The starting design is a nanobody modelled against a bacterial GrpB family protein.

Target: MAAPRFRDCLAKPIIDILAVVRSLGELDARSDAMMALGYEPMGEFGIAGRRFFAKGGAIHRTHHIHAYELGHVEIAAHLDFRDYLRAHPGQARRYADRKARLAEQHRHDIEAYIAGKGPLVKELLESARQWRGA

Starting nanobody: EVQLVESGGGLVQPGGSLRLSCAASDYTISTYDMGWYRQAPGKGREFVAAIYWNGGTEYADSVKGRFTISRDNSKNTVYLQMNSLRAEDTAVYYCAAYIPGLLDRLYWGQGTQVTVSS

This is the structural model for those sequences.
């Protein structure tokens, strides 16, 4: 999934990685190992109970890691979304196409890009939850 | 919840300078990507400048060389230094915070008016 930049929504796509760990404290203690792999530790970065890492520098990011301790509420949402899109190629294409169209239409307008994308992400999350419970 | 408050706007003559401030009350500003946008009457909101968590910056072409974005972590504040102001810089200036997640979050301040007029 491509993360928007403030200036240009057609920035290079960023790979988002979910990491589920037994202990955030142990992950924190391994910061040198993460940096050796090219991941800058960024703490919670606005989401409580997360450890966020970025690779590739601020402007040319290539990867984000979202790490959570077992039992965090965000884990189920991330897995449901990922698994649903993997199981439904048509919906994955719809999501990718919507992102591409919004980036072109709102190339320099991150607010409009996020506003156009958010409802679809919420719809897909709800579909994923229903699909998982079926 | 992120709350952002802009200040430092006002009336200034062409060629003058202003410094805008954006203070965050509920998070550490040094760990976020922050930006400035502006909106002139009857126009859409447009990008002005961004500062990223590692100190990297980006600017709109129309302000490069005149505006400088910076951050003071001890005050939890992002600044926009505006020099060589022109009439076309007249707008309400907004700061924004971007928080990536499964649902991206974009928070806005209330805005501060900048007027460049003789």
């Amino acid at each position: 999934m491509a993360a928007p930049r403030f200036r240009d929504c057609l920035a290079k796509p960023i790979i988002d990685i979910l990491a589920v760990v037994r202990s955030l404290g142990e992950l924190d203690a391994r910061s040198d190992a993460m940096m050796a792999l090219g991941y800058e530790p960024m703490g919670e970065f606005g989401i409580a109970g997360r450890r966020f890492f970025a690779k590739g520098g601020a402007i040319h990011r290539t990867h984000h890691i979202h790490a959570y301790e077992l039992g965090h509420v965000e884990i189920a949402a991330h897995l449901d979304f990922r698994d649903y899109l993997r199981a439904h190629p048509g919906q994955a294409r719809r999501y990718a196409d919507r992102k591409a169209r919004l980036a072109e239409q709102h190339r320099h307008d991150i607010e409009a890009y996020i506003a156009g994308k958010g409802p679809l992400v919420k719809e897909l999350l709800e579909s994923a939850r229903q699909w998982r419970g079926a | 919840e992120v709350q952002l408050v802009e200040s430092g706007g006002g009336l200034v003559q062409p060629g003058g300078s202003l410094r805008l401030s954006c203070a965050a009350s509920d998070y550490t500003i040094s760990t976020y990507d922050m930006g400035w946008y502006r909106q002139a009457p009857g126009k859409g909101r447009e990008f002005v400048a961004a500062i990223y968590w590692n100190g990297g910056t980006e600017y709109a072409d129309s302000v490069k060389g005149r505006f400088t974005i910076s951050r003071d972590n001890s005050k939890n504040t992002v600044y926009l230094q505006m020099n060589s102001l022109r009439a076309e810089d007249t707008a309400v200036y907004y700061c924004a915070a971007y928080i990536p997640g499964l649902l991206d979050r974009l928070y806005w301040g209330q805005g501060t008016q900048v007027t460049v007029s003789s």

Numbering runs sequentially along each chain, without an antibody scheme. The binder's CDR3 lies along the target's helices, with Leu102 and Leu103 against hydrophobic side chains and Asp104 paired with target Lys117. CDR1 covers target Phe45, CDR2 meets the loop around Ala58, and the framework touches target Phe6, Arg7 and Glu111. All structures and effects here are computed rather than measured, by comparing how well predicted interfaces score.

## Round 1: Tyr52→Phe

Tyr52→Phe is predicted to leave the complex about as stable as before. Without its hydroxyl, this CDR2 ring trades target Ala58 and Ile59 for Cys9, apparently an even exchange. The starting design remains the running best.

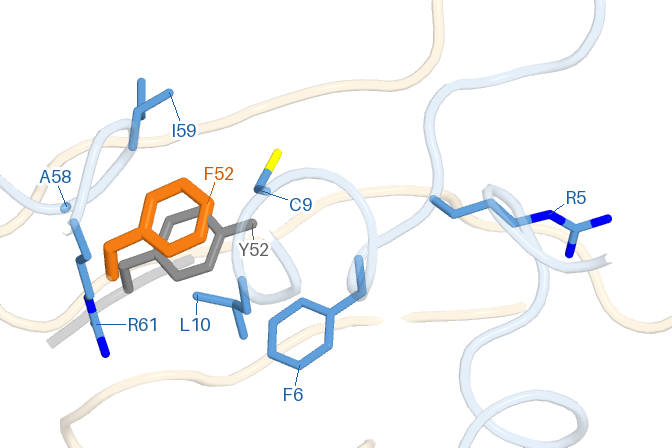
Tyr52→Phe near target Cys9, Ala58 and Ile59, with the old side chain gray, the new one orange and target residues blue. Each close-up shows one of several predicted models, with close polar atoms joined by dashes; some don't hold up in repeat predictions, and the text doesn't count them.

## Round 2: Tyr32→Asp

Tyr32→Asp in CDR1 makes no appreciable difference to predicted stability. Aspartate still touches target Phe45 but gives up the hydrogen bond to the Gly46 backbone, which suggests that bond is dispensable. The replacement is not kept.

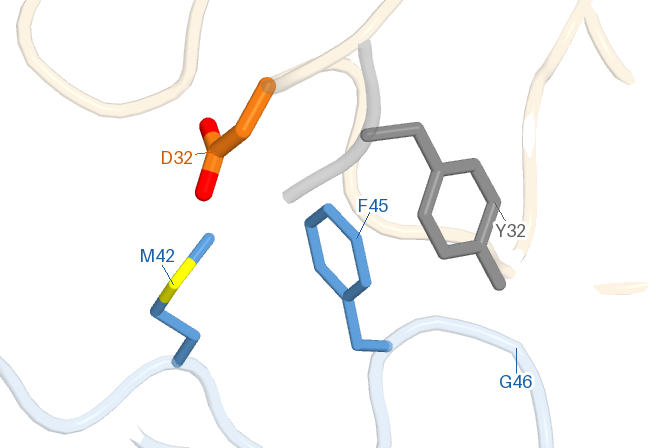
Tyr32→Asp beside target Met42, Phe45 and Gly46.

## Round 3: Leu106→Arg

With Leu106→Arg, predicted stability is essentially unchanged. This CDR3 position loses hydrophobic contact with target Ile110 and Ile114 but gains a salt bridge to Glu111, perhaps in compensation. Leucine stays.

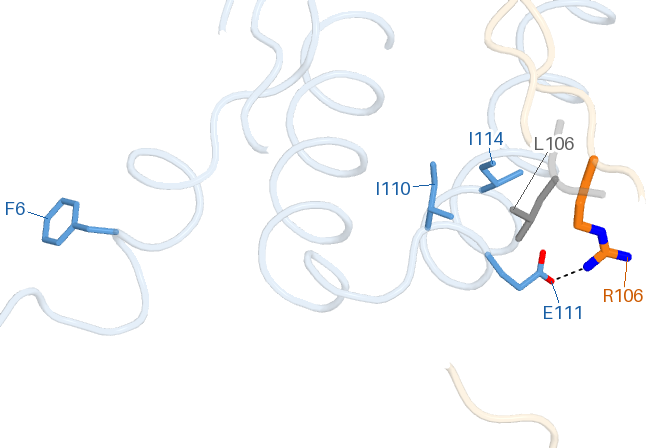
Leu106→Arg near target Ile110, Glu111 and Ile114.

## Round 4: Tyr32→Ile, Ile99→Leu

Together, Tyr32→Ile and Ile99→Leu are predicted to destabilize the complex. Both original residues touch target Gly46, but the variant cannot be placed reliably, so its contacts offer no explanation. Both replacements are dropped.

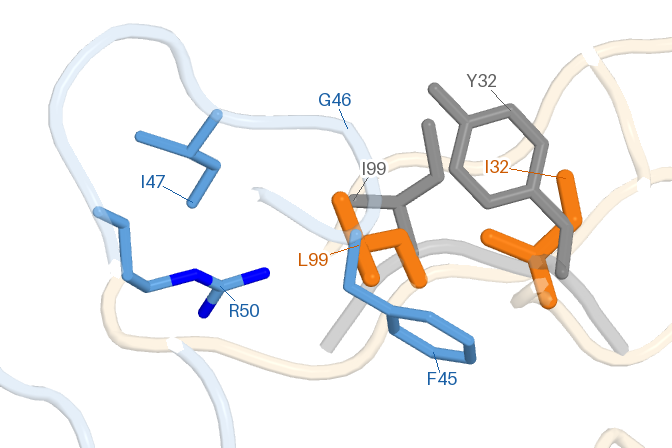
Tyr32→Ile and Ile99→Leu laid onto the earlier pose, near target Phe45, Gly46 and Ile47.

## Round 5: Glu58→Gly

Glu58→Gly is predicted to stabilize the complex and becomes the running best. The CDR2 glutamate had a salt bridge to target Arg5 and contact with Ile59, whereas glycine only grazes His108.

The binder also shifts. Its framework Tyr37 leaves target Phe6 and hydrogen-bonds to Asp109 and the backbone of Ile110 and Glu111. Removing the side chain may free the nanobody to settle into a better seat.

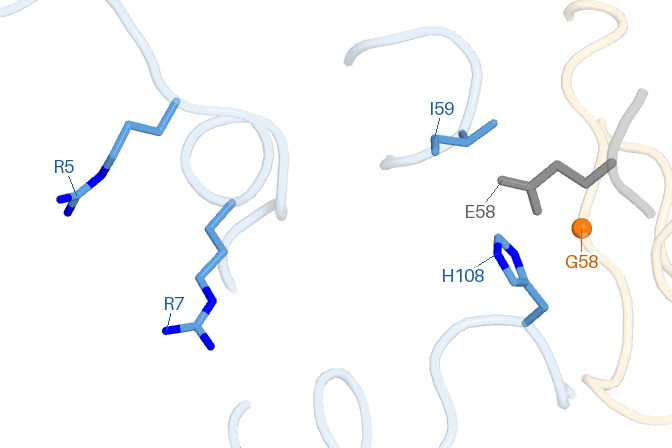
Glu58→Gly with target Arg5, Ile59 and His108.

## Round 6: Pro100→Glu

Pro100→Glu is predicted to destabilize the complex severely and is discarded. The CDR3 proline nestles against target Phe45, Phe52 and His64, while its backbone hydrogen-bonds to Arg50. No trustworthy pose emerges with glutamate. A flexible, charged residue probably suits this aromatic patch poorly and may loosen the loop.

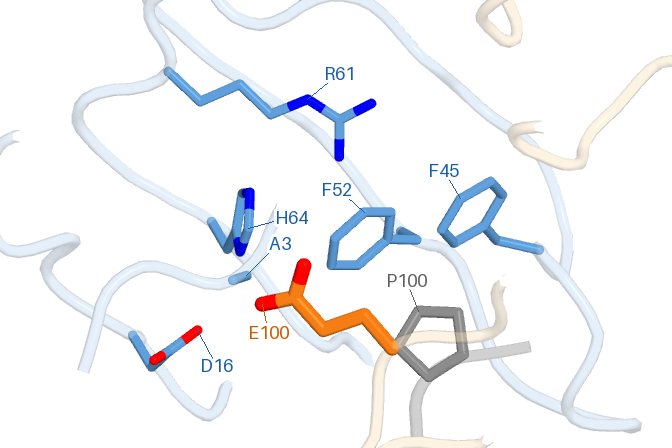
Pro100→Glu near target Phe45, Phe52 and His64.

## Round 7: Trp53→Tyr

The model predicts that Trp53→Tyr stabilizes the complex, so it joins the running best. Both rings lie against target Arg61, but tyrosine also hydrogen-bonds to that residue's backbone, a plausible source of the gain in CDR2.

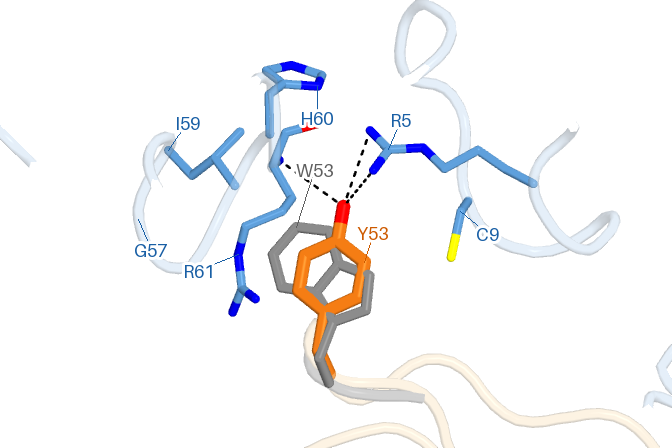
Trp53→Tyr near target His60 and Arg61, with the old binder laid onto the new pose.

## Round 8: Tyr52→Phe, Arg105→Lys

Combining Tyr52→Phe with Arg105→Lys is predicted to stabilize the complex, and both carry forward. Phenylalanine loses tyrosine's hydrogen bond to target His108 but keeps the ring contact and adds Leu10 and Ile110. Position 105 in CDR3 remains peripheral, and binder Tyr53 gains a hydrogen bond to target Glu40.

Tyr52→Phe was neutral in round 1, but since the shift it faces different neighbors. That may explain the difference, though the lysine could also contribute.

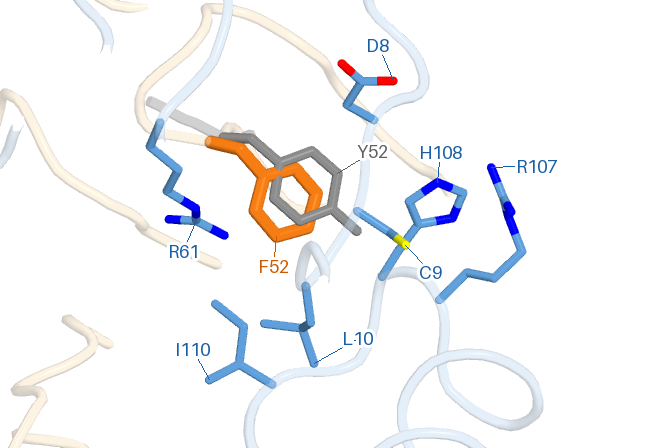
Tyr52→Phe near target Leu10, His108 and Ile110.

## Round 9: Thr31→Arg, Tyr32→Glu, Asn54→Trp

Thr31→Arg, Tyr32→Glu and Asn54→Trp are jointly predicted to stabilize the complex, giving a new running best. Binder Glu32 keeps target Met42 and Phe45, loses Phe52 and His64, and forms a salt bridge with Arg61 as binder Asp33 loses its own.

In CDR2, Trp54 spreads over target Arg7, Asp8 and Cys9, an area asparagine hardly reached. Binder Arg31 finds no lasting partner. The salt bridge and added surface are both plausible contributors, but neither is tested alone.

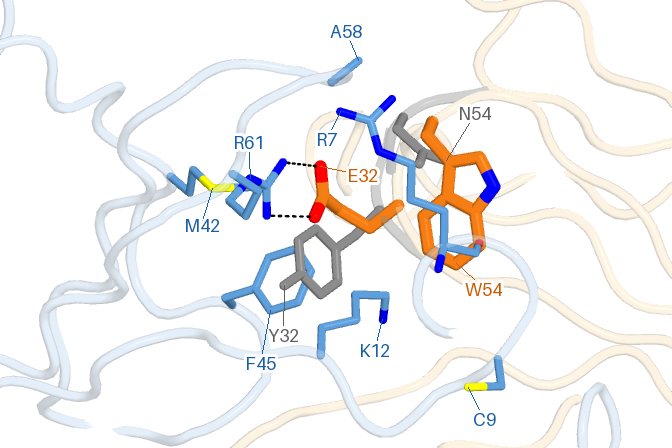
Tyr32→Glu and Asn54→Trp with target Arg7, Cys9, Met42, Phe45 and Arg61.

## Round 10: Thr57→Ser

Thr57→Ser is predicted to be neutral and is not kept. Either CDR2 residue only brushes target His108, so the missing methyl probably has little to do at the interface.

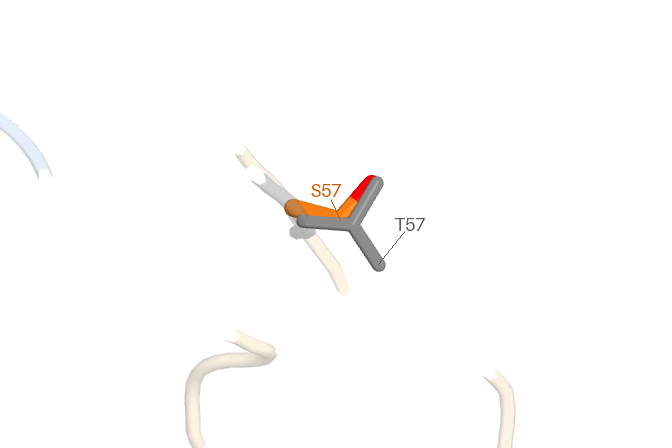
Thr57→Ser, with no target residue close enough to draw.

## Round 11: Glu32→Ile, Tyr53→Gln, Tyr98→Leu

Predicted stability holds roughly level with Glu32→Ile, Tyr53→Gln and Tyr98→Leu. Isoleucine keeps target Met42 and Phe45 without the Arg61 salt bridge. Glutamine exchanges contact with target Ala58 and Arg61 for a hydrogen bond to Thr62, and leucine still covers Ile110 and Ile114. These positions seem adaptable, although gains could mask losses. The running best stands.

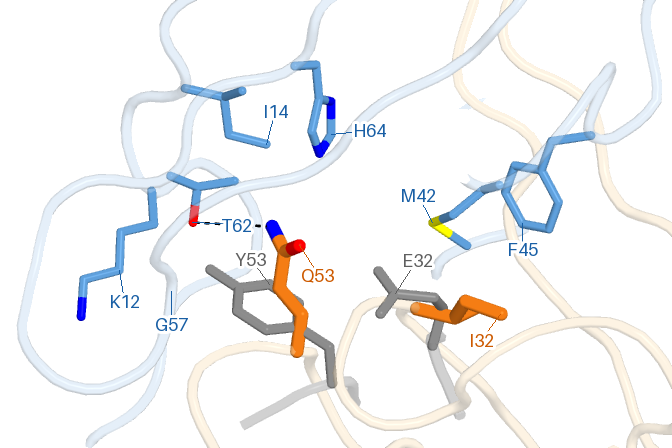
Glu32→Ile and Tyr53→Gln near target Met42, Phe45 and Thr62.

## Round 12: Met34→Leu, Tyr53→Phe, Leu102→Pro

Met34→Leu, Tyr53→Phe and Leu102→Pro are predicted to destabilize the complex sharply, and none is kept. Position 34 in CDR1 has little contact to lose, and Phe53 retains target Arg61 while swapping Ala58 for Ile14.

Proline keeps target Ala77 and His78 and picks up Glu74, but no longer reaches Phe81 or Leu125. Binder Leu103 also loses target Lys122. This retreat from the helices is a likely cause, though it is not isolated.

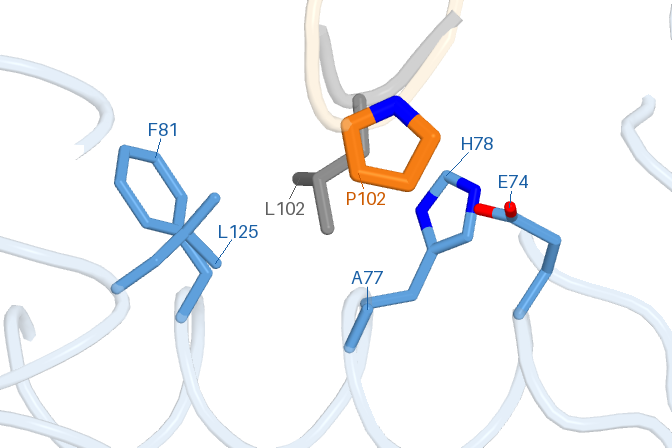
Leu102→Pro among target Glu74, Ala77, His78, Phe81 and Leu125.

## Round 13: Tyr59→Asn, Tyr98→Gln, Ile99→Val

The set Tyr59→Asn, Tyr98→Gln and Ile99→Val is predicted to destabilize the complex greatly and is dropped. Position 59 in CDR2 loses a faint touch on target His108. Glutamine puts a polar amide against target Ile110 and Ile114, and the shorter valine only skims the Phe45 loop that isoleucine covered. Either change could weaken CDR3's hydrophobic fit.

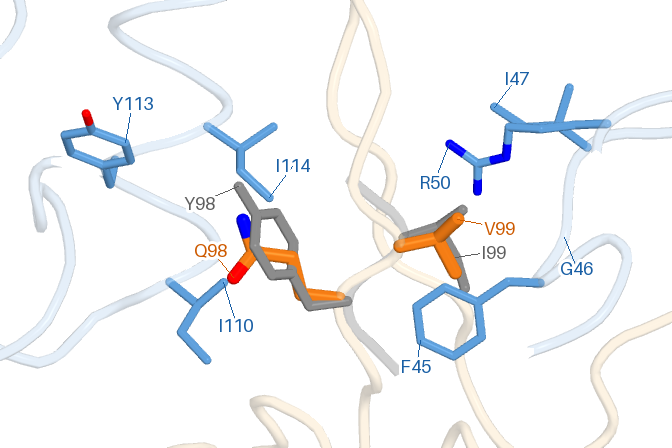
Tyr98→Gln and Ile99→Val near target Phe45, Gly46, Ile47, Ile110 and Ile114.

## Round 14: Met34→Tyr, Leu102→Val

Pairing Met34→Tyr with Leu102→Val is predicted to destabilize the complex strongly, so both are discarded. Position 34 stays marginal, and valine keeps leucine's target partners Ala77, His78, Phe81 and Leu125. However, binder Ile99 loses target Phe45 and Ile47. Valine may fill its site less well, or the bulky tyrosine may disturb the nanobody's core.

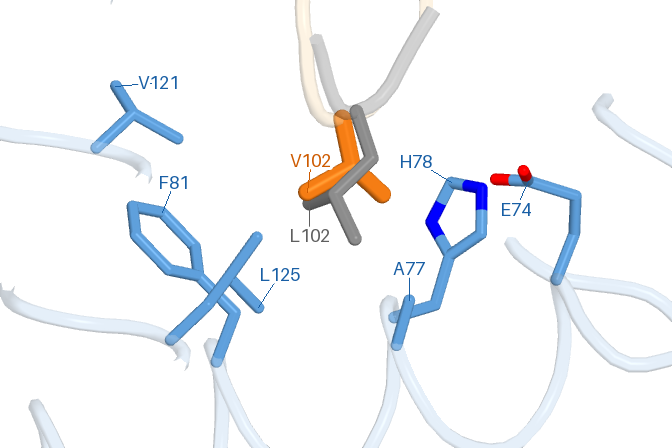
Leu102→Val among target Ala77, His78, Phe81 and Leu125.

## Round 15: Asp33→Asn

On its own, Asp33→Asn is predicted to destabilize the complex substantially, and aspartate stays. Direct contacts do not explain this, since both CDR1 residues merely graze target Ile110. Binder Glu32 loses target Met42 and binder Ile99 loses Phe45, so the aspartate may help position the loops.

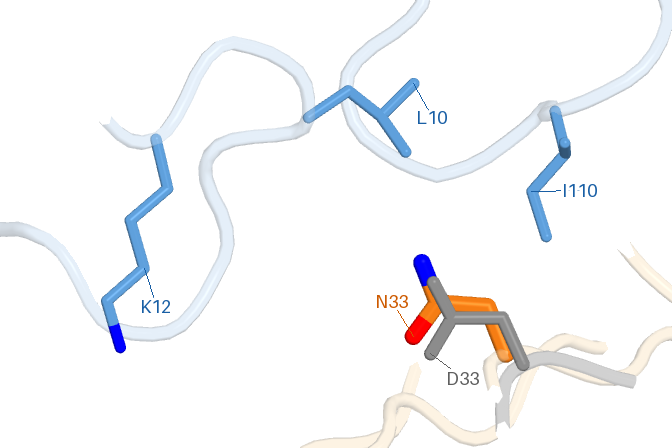
Asp33→Asn near target Leu10, Lys12 and Ile110.

## Round 16: Phe52→Tyr, Ile99→Glu

Phe52→Tyr with Ile99→Glu is predicted to destabilize the complex markedly, and neither is kept. Tyrosine regains its hydrogen bond to target His108 but loses Ile110. Glutamate retains target Gly46 and Ile47 but loses Phe45, as do binder Thr28 and Ile29. Both replacements add polarity beside hydrophobic surface, a plausible shared cost.

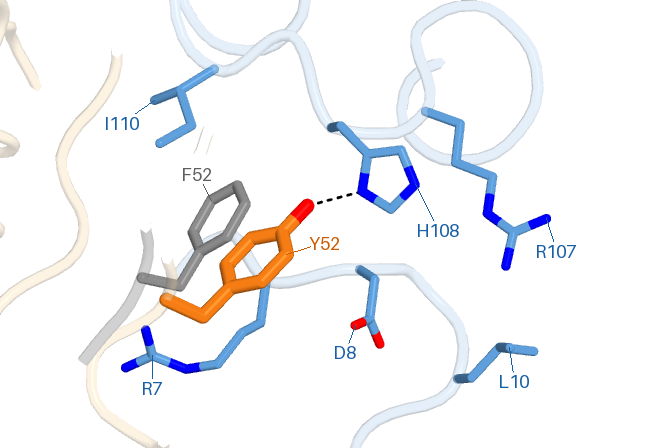
Phe52→Tyr near target Leu10, His108 and Ile110.

## Round 17: Tyr59→Asn, Lys105→Tyr, Leu106→Tyr

Tyr59→Asn, Lys105→Tyr and Leu106→Tyr are predicted to destabilize the complex heavily and are set aside. Of the original residues, only Leu106 has firm contacts, with target Ile110, Glu111 and Ile114. Adjacent tyrosines might crowd CDR3, but the variant's placement is too uncertain to tell, and Tyr59→Asn also featured in round 13's loss.

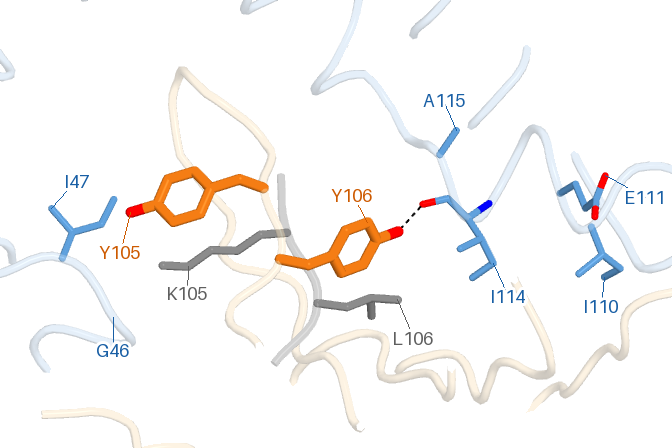
Lys105→Tyr and Leu106→Tyr near target Ile47, Ile110, Glu111 and Ile114.

## The resulting design

The best design overall comes from round 9 and carries Thr31→Arg, Tyr32→Glu, Tyr52→Phe, Trp53→Tyr, Asn54→Trp, Glu58→Gly and Arg105→Lys. Its complex is predicted to be far more stable than the starting one, with a confidently modelled interface.

Final nanobody: EVQLVESGGGLVQPGGSLRLSCAASDYTISREDMGWYRQAPGKGREFVAAIFYWGGTGYADSVKGRFTISRDNSKNTVYLQMNSLRAEDTAVYYCAAYIPGLLDKLYWGQGTQVTVSS

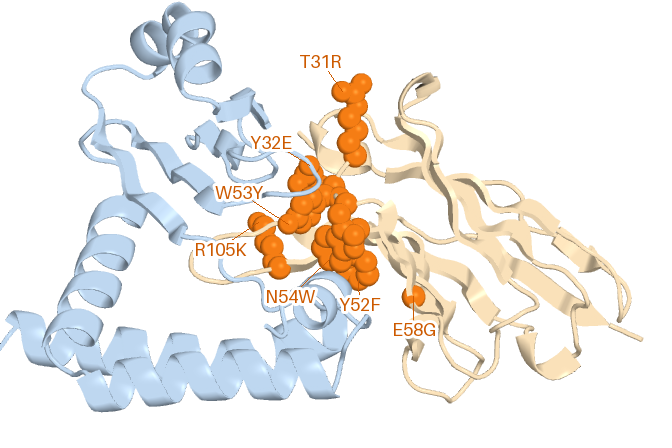
The final complex, with the target pale blue, the binder pale orange and side chains that differ from the start as orange spheres.

## What this target wants

The predictions favor a largely hydrophobic CDR3. Binder Ile99 and Pro100 cover the target's Phe45 region, Leu102 and Leu103 meet the helical surface around Phe81 and Leu125, and Tyr98 and Leu106 cover Ile110 and Ile114. Alongside these, binder Asp104 pairs with target Lys117, and framework Tyr37 and Arg45 engage target Glu111.

In CDR2, they favor glycine at 58 and tyrosine over tryptophan at 53. Phe52 against target His108 and Ile110, Trp54 over Arg7 to Cys9, and CDR1's Glu32 beside Arg61 also belong to favored designs, though each arrived with other replacements. Binder positions 32 and 57 appear to have some latitude.

The clearest things to avoid are glutamate at binder position 100 and asparagine at 33, each predicted to be very costly alone. On evidence from combinations only, the predictions also discourage shortening or charging Ile99, shrinking Leu102, making position 98 polar, placing tyrosines at 105 and 106, and replacing Met34 or Tyr59.